# Binding a strand and a helical face on a DUF458 protein

The surface covered by the binder has two main parts: a β-strand with backbone groups available for pairing, and a largely hydrophobic helical face beside it. A loop continues from the end of the strand. The target is a bacterial DUF458 domain-containing protein, and the binder is an 82-residue minibinder.

Target sequence: METQHETWQNMNGKIFRKSITQLVEEAIIRELAAGHRLKVCVGSDSHVYGDAINYATAVVFVREGKGAFTFIRKEREIQTISIKERMLNEVNRSVATAYAICAVLDAYGVEMEVHADINTDPEFKSNTALKDAMGYILGMGYVFKAKPFAFASSNCADMMV

Starting binder sequence: SERIENLRLRMRALRGGRFRVTLSLITRRDGGETVTSGSRVMDPAEPARFSAYDLAEIIDTFQEALARNDPDLLREVIARLN

The predicted pose of the binder on its target:
Amino acid sequence: METQHETWQNMNGKIFRKSITQLVEEAIIRELAAGHRLKVCVGSDSHVYGDAINYATAVVFVREGKGAFTFIRKEREIQTISIKERMLNEVNRSVATAYAICAVLDAYGVEMEVHADINTDPEFKSNTALKDAMGYILGMGYVFKAKPFAFASSNCADMMV
Amino acid sequence: SERIENLRLRMRALRGGRFRVTLSLITRRDGGETVTSGSRVMDPAEPARFSAYDLAEIIDTFQEALARNDPDLLREVIARLN
């Protein structure tokens, strides 16, 4: 039952009752009508809290020169699994999301890139802006209203290079 | 004393719903970072999703490479993508 529902929110905690495909298409139509050029980045992260693992998947829309906005899916699983299994779950969440939205993005000519790190040692955590933002969202998401330009700028630089 | 720092997956959407899947191995040795990359175009009109089996194999190799301090295991995986 719970594995069938899809719940997305913005950075302010507003919950949407729409599929990510619907949210993405509505956002594209709105943003293009406003004259923005868009790119999309998809990523996931996770954090262990005792016997639970919190996953977050972000779909970041970057407006060229005008900041960014984000759709976030949070999921909580009660389980104890290896670091390998957790990394697989992160990557699978990002890939699944990318496949769900790629047709809509392609139809409107919006670039998309998935970023995932396959790293089983926490000491190897990279300083990527996406990874830092996802860690921040997981730990502080409900009260944080990050200026998206830092997250998006760093992520966009990776996409542009 | 080369050290494995990260294995990075990137998927860039292409025309026609295809994806370029890129694996990048990031290693570090005294004073410098090296990136080794390989890529493959995946077509969703075929069983084109990057599968959990493919990812599990890559992660198994990554864990072995870390345990043995042997980045060449990962370079072989990356070379097979090209």
């Amino acid at each position: 039952m719970e594995t069938q529902h899809e719940t997305w929110q913005n950075m302010n905690g507003k919950i949407f009752r729409k599929s990510i495909t619907q949210l993405v298409e509505e956002a594209i139509i709105r943003e293009l009508a406003a004259g923005h050029r868009l790119k999309v980045c998809v990523g996931s992260d996770s954090h262990v809290y005792g016997d639970a693992i919190n996953y977050a998947t972000a779909v970041v829309f970057v407006r060229e020169g005008k900041g960014a906005f984000t759709f976030i899916r949070k999921e909580r699983e009660i389980q104890t699994i290896s670091i390998k299994e957790r990394m697989l779950n992160e990557v699978n969440r990002s890939v699944a999301t990318a496949y769900a939205i790629c047709a809509v993005l392609d139809a409107y000519g919006v670039e998309m890139e998935v970023h995932a790190d396959i790293n089983t040692d926490p000491e190897f955590k990279s300083n990527t802006a996406l990874k830092d933002a996802m860690g921040y969202i997981l730990g502080m998401g409900y009260v944080f209203k990050a200026k998206p330009f830092a997250f998006a700028s760093s992520n966009c630089a990776d996409m542009m290079v | 004393s080369e050290r494995i720092e990260n294995l990075r997956l990137r998927m860039r959407a292409l025309r026609g719903g295809r994806f370029r899947v890129t694996l990048s191995l990031i290693t570090r040795r005294d004073g410098g970072e090296t990136v080794t990359s390989g890529s493959r175009v995946m077509d969703p009109a075929e069983p084109a999703r990057f599968s959990a089996y493919d990812l599990a194999e890559i992660i198994d190799t990554f864990q072995e490479a870390l345990a043995r301090n042997d980045p060449d295991l990962l370079r072989e995986v990356i070379a097979r993508l090209n």

The binder's first strand pairs with the target strand, with backbone hydrogen bonds from L7, L9, M11 and A13 to target I118, A116, V114 and M112, respectively. Its first helix lies against target K84, L88 and V91 and reaches the loop at N119 and T120.

All structures here are computed models, and the binding outcomes are predictions drawn from them, not measurements. Each variant carries one binder mutation and is ranked against the parent sequence, meaning the best design up to that point.

## The helix contact and the paired strand

According to the structural model, A56→Y decreases binding to the target. In the parent sequence, the methyl group of A56 rests against target L88. The variant has no reliably modeled binding position, so its contacts are unknown, but a tyrosine ring may be too large for the space between the helices. Alanine stays.

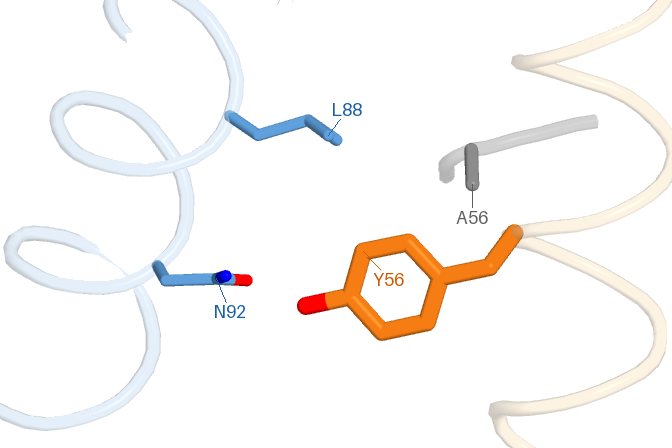
A56→Y overlaid on the parent's pose near target L88 and N92, with the old side chain gray, the new one orange and target residues blue. Dashes in these pictures mark polar contacts in a single prediction; a bond that most other predictions lack is treated as absent in the text.

Carrying M11→I, the binder is expected to attach to the target much less firmly. M11 pairs with the backbone of target V114 and also lies against V95 and V114. With isoleucine, the model finds no convincing complex. Both residues are hydrophobic, so shape is the likely difference: flexible methionine can reach where a shorter, β-branched side chain cannot. M11 is retained.

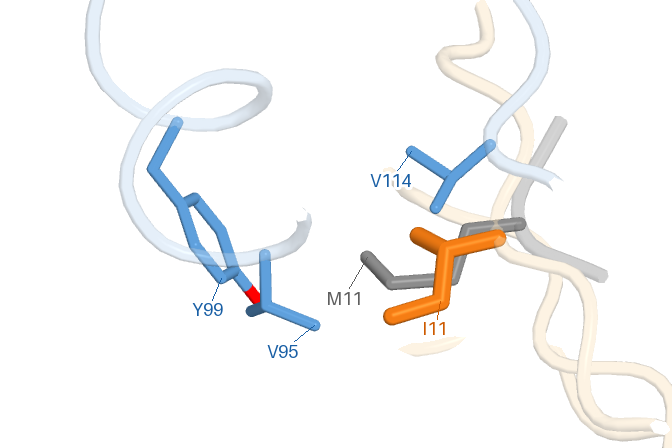
M11→I overlaid on the parent's pose, with target V95, Y99 and V114.

Applied to this binder, R10→V is predicted to be highly beneficial for binding the target. The arginine, on the first strand, touches target H115 and forms a salt bridge with D158. Valine gives up that bridge and sits against target E113 and H115. Elsewhere, binder N6 gains a hydrogen bond to target N119, while binder I59 and F62 exchange contact with target I118 for M87 and T120, respectively. Valine's preference for β-structure may steady the paired strand enough to outweigh the lost charge pair. This variant becomes the parent sequence.

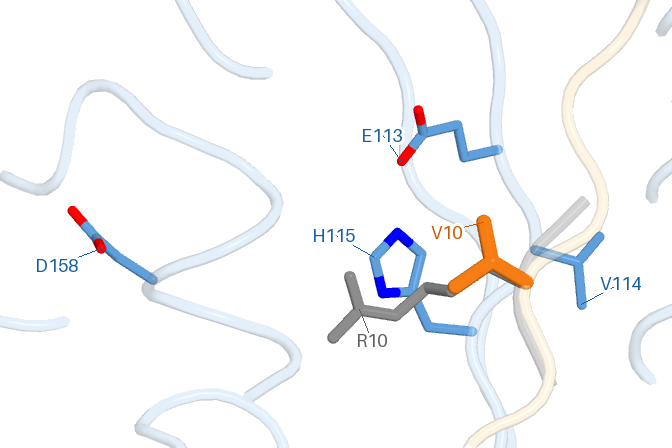
R10→V with target E113, V114, H115 and D158.

## The start of the helix and the strand beside the target loop

A48→Y appears strongly detrimental to predicted binding. A48 lies near the start of the first helix and has no consistent contact with the target, and the variant cannot be placed with confidence. Contacts do not explain this result, although the large ring might disturb the binder's own fold. The mutation is dropped.

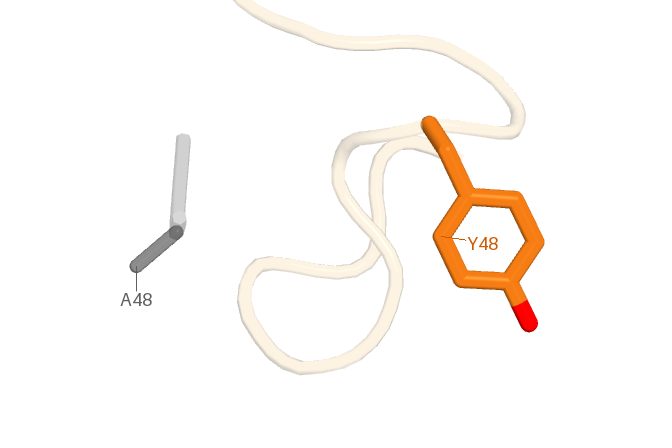
A48→Y overlaid on the parent's pose, with no target residue close enough to draw.

According to the model, R49→E leaves binding essentially unaffected. Neither side chain at this helix position makes lasting contact with the target, which probably explains why reversing the charge matters so little. A salt bridge between binder R12 and target E113 disappears without evident cost. The parent sequence keeps R49.

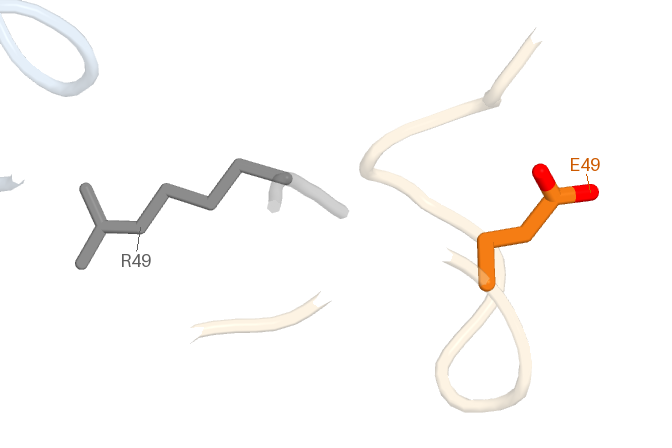
R49→E with the parent overlaid on the variant's pose and no target residue within drawing range.

With L7→E, the binder is predicted to hold the target far less firmly. L7, on the first strand, shares a backbone hydrogen bond with target I118 and nestles against it. The glutamate variant yields no dependable complex. Placing a carboxylate against isoleucine would strip it of water without supplying a polar partner, a plausible reason for the loss. Leucine stays.

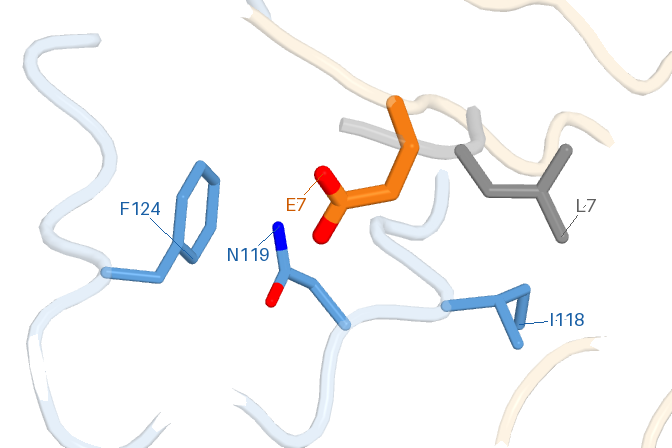
L7→E overlaid on the parent's pose, with target I118, N119 and F124.

Back on the helix, R49→W is predicted to be about neutral for binding. Tryptophan, like arginine, finds no steady partner on the target. Binder V10 gains contact with target M160, and binder R12 a salt bridge with target E111, but extra contacts in a model need not mean a better design. The parent sequence is unchanged.

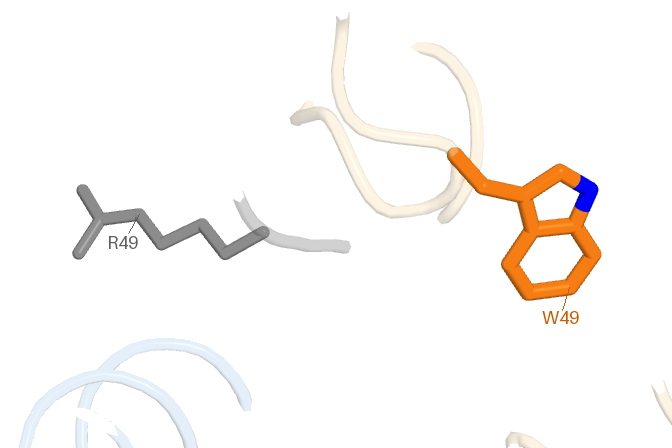
R49→W with the parent overlaid on the variant's pose and no target residue near enough to show.

## Along the binder helix

S51→L appears beneficial to binding in the model. Serine has no persistent target contact, whereas leucine reaches V91 and V95 on the target helix. Covering these nonpolar side chains is the likely source of the gain. Other contacts shift too: the backbone of binder P44 gains a hydrogen bond to target Y99, while binder M11 and F19 lose their packing against target V114 and A98, and the salt bridge from binder R12 to target E113 opens. The parent sequence now carries R10→V + S51→L.

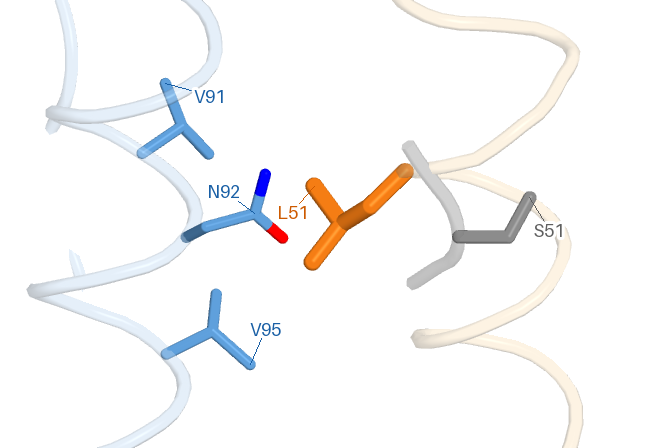
S51→L with target V91, N92 and V95.

The structural model indicates that F62→N decreases binding. Toward the far end of the helix, F62 lies across target loop residues N119 and T120; asparagine touches only N119. Binder E5 and N6 also lose their hydrogen bonds to N119, suggesting that the broad ring helps hold this loop against the binder strand. F62 is kept.

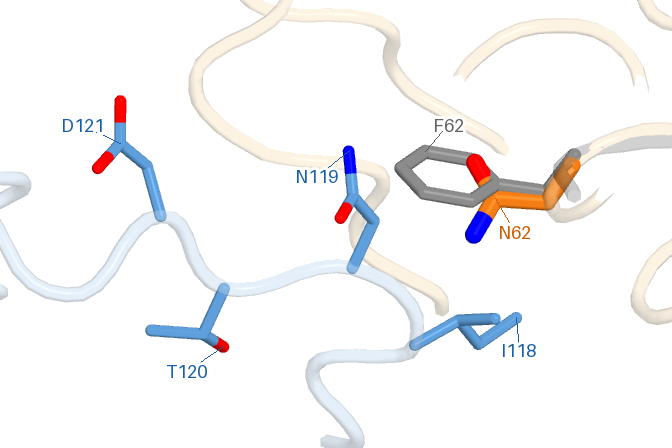
F62→N with target I118, N119, T120 and D121.

Carrying Q63→L, the binder is expected to attach less firmly. Glutamine contacts T120 in the target loop, whereas leucine meets I83 and K84 on the target helix. Binder I59 gains contact with target I118, but binder L9 loses its packing against A116 and I118, and binder L51 against V91. The new hydrophobic contact may shift the binder at the expense of its fit elsewhere. Glutamine stays.

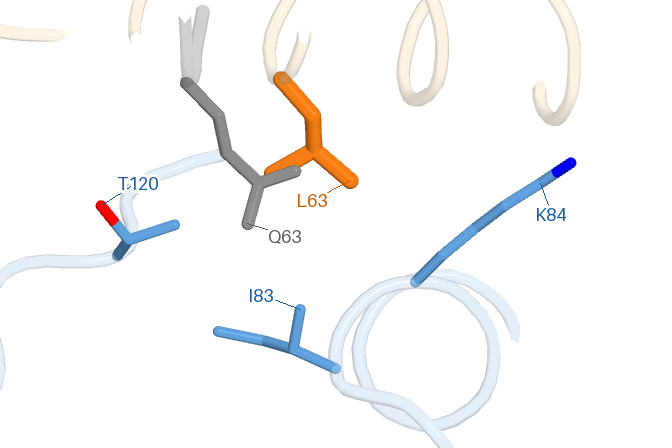
Q63→L with target I83, K84 and T120.

Applied to this binder, A56→S is predicted to be roughly neutral. Alanine's contact with target L88 gives way to a hydrogen bond from serine to target K84, apparently an even trade. Taken with the tyrosine variant, this suggests that small size matters more than polarity here. The mutation is not carried forward.

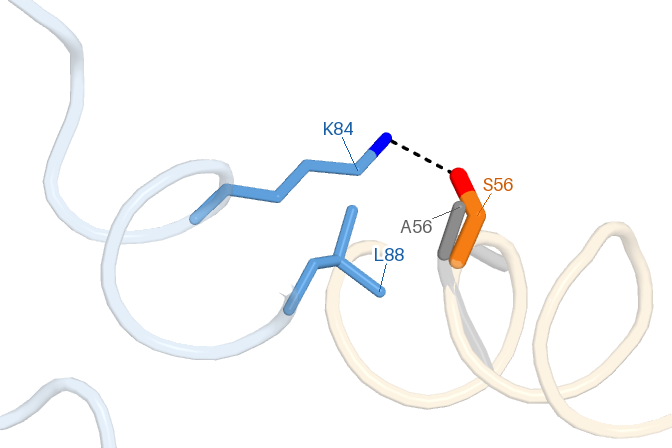
A56→S with target K84 and L88.

## Around target D117 and I118

L7→W appears severely detrimental to modeled binding. Leucine fits against target I118, but with tryptophan no trustworthy arrangement of the two chains emerges. The indole is probably too bulky. Since glutamate also fares badly, this strand position seems to need both nonpolar character and moderate size, and L7 remains.

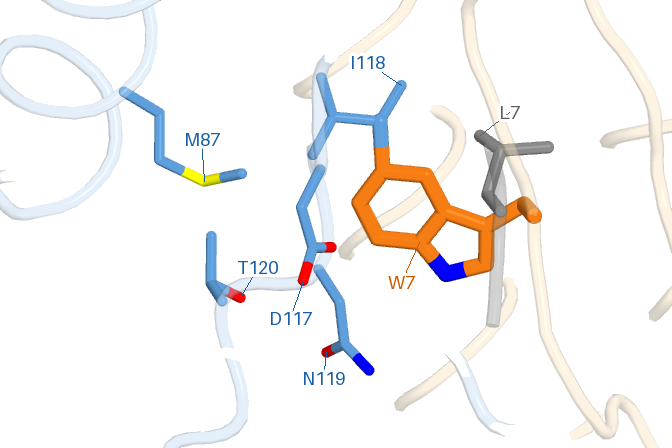
L7→W overlaid on the parent's pose, with target M87, D117, I118, N119 and T120.

According to the structural model, R8→T leaves binding about the same. The arginine forms a salt bridge with target D117, while threonine only grazes A116 and D117, and binder L9 loses its packing against A116. The bridge may contribute little, or threonine's suitability for a strand may offset its loss. The parent sequence retains R8.

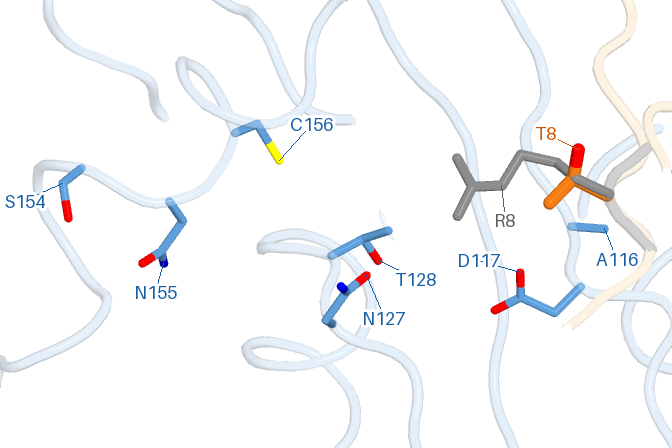
R8→T with nearby target residues, including A116, D117, N127 and N155.

## The target's helical face

With L55→F, the binder is predicted to attach far less firmly. Both residues reach from the binder helix to target L88, V91 and I118, so the local contacts alone do not explain the drop. Farther away, binder N6 loses its hydrogen bond to target N119, and binder L9 and F62 lose packing against target A116 and T120. The larger, rigid ring may wedge the surfaces apart. Leucine is kept.

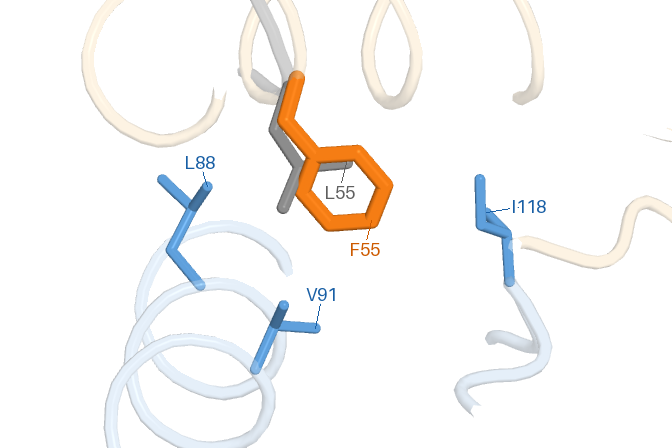
L55→F with target L88, V91 and I118, the parent overlaid on the variant's pose.

At the start of the binder helix, P47→L is predicted to be beneficial for binding. Proline only brushes target Y99, whereas leucine settles against it. The hydrogen bond to Y99 passes from the backbone of binder P44 to that of G17. Binder M11 and F19 regain packing against target V114 and A98, although binder L51 loses V91. Leucine may cover the aromatic ring better, and removing proline may also let the backbone adjust. This mutation is carried forward.

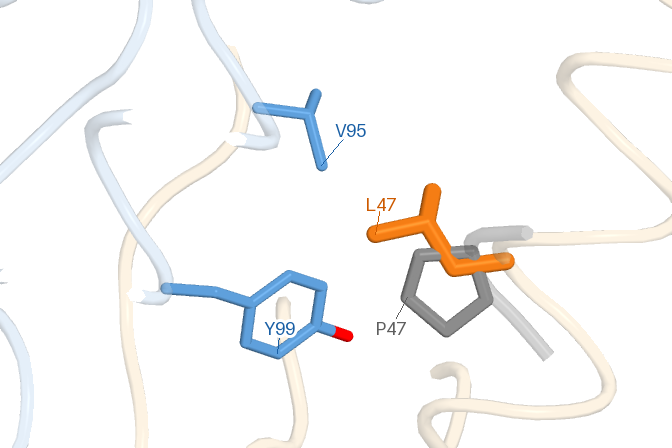
P47→L with target V95 and Y99.

## The interface as a whole

The best design of the series carries R10→V + S51→L + P47→L. It ranks far above the start in predicted binding, and its interface is modeled with confidence.

Final binder sequence: SERIENLRLVMRALRGGRFRVTLSLITRRDGGETVTSGSRVMDPAELARFLAYDLAEIIDTFQEALARNDPDLLREVIARLN

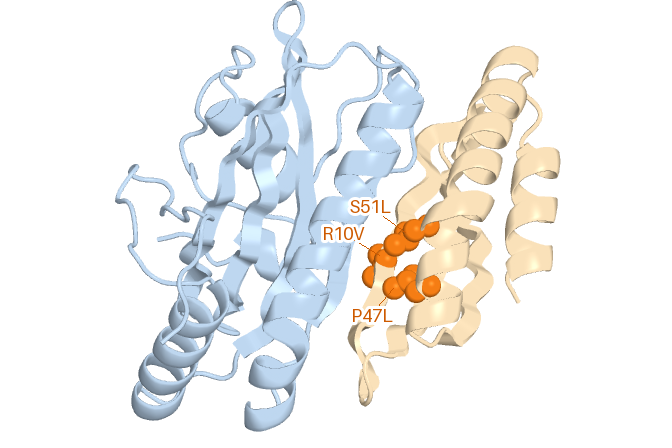
The final complex, with the target pale blue, the binder pale orange and the side chains of V10, L47 and L51 as orange spheres.

The predictions favor a binder that pairs a strand with target residues M112 to I118 and covers the adjacent helix with nonpolar side chains. On the binder strand, they favor leucine at 7 against target I118, valine at 10 against E113 and H115, and flexible methionine at 11 against V95 and V114. On the binder helix, they favor leucines at 47, 51 and 55, facing target Y99, V95 and the L88–V91 patch, with a small residue at 56. Binder I59 and D60 also meet the target helix, the latter through a salt bridge with K84, though neither is varied here. Beside target N119 and T120, the preference is for an aromatic ring at binder position 62 and glutamine over leucine at 63.

Binder positions 8 and 49 tolerate the replacements tried. The predictions argue against negative charge at 7, β-branching at 11, a small polar residue at 62, and bulky aromatic rings at 7, 48, 55 or 56.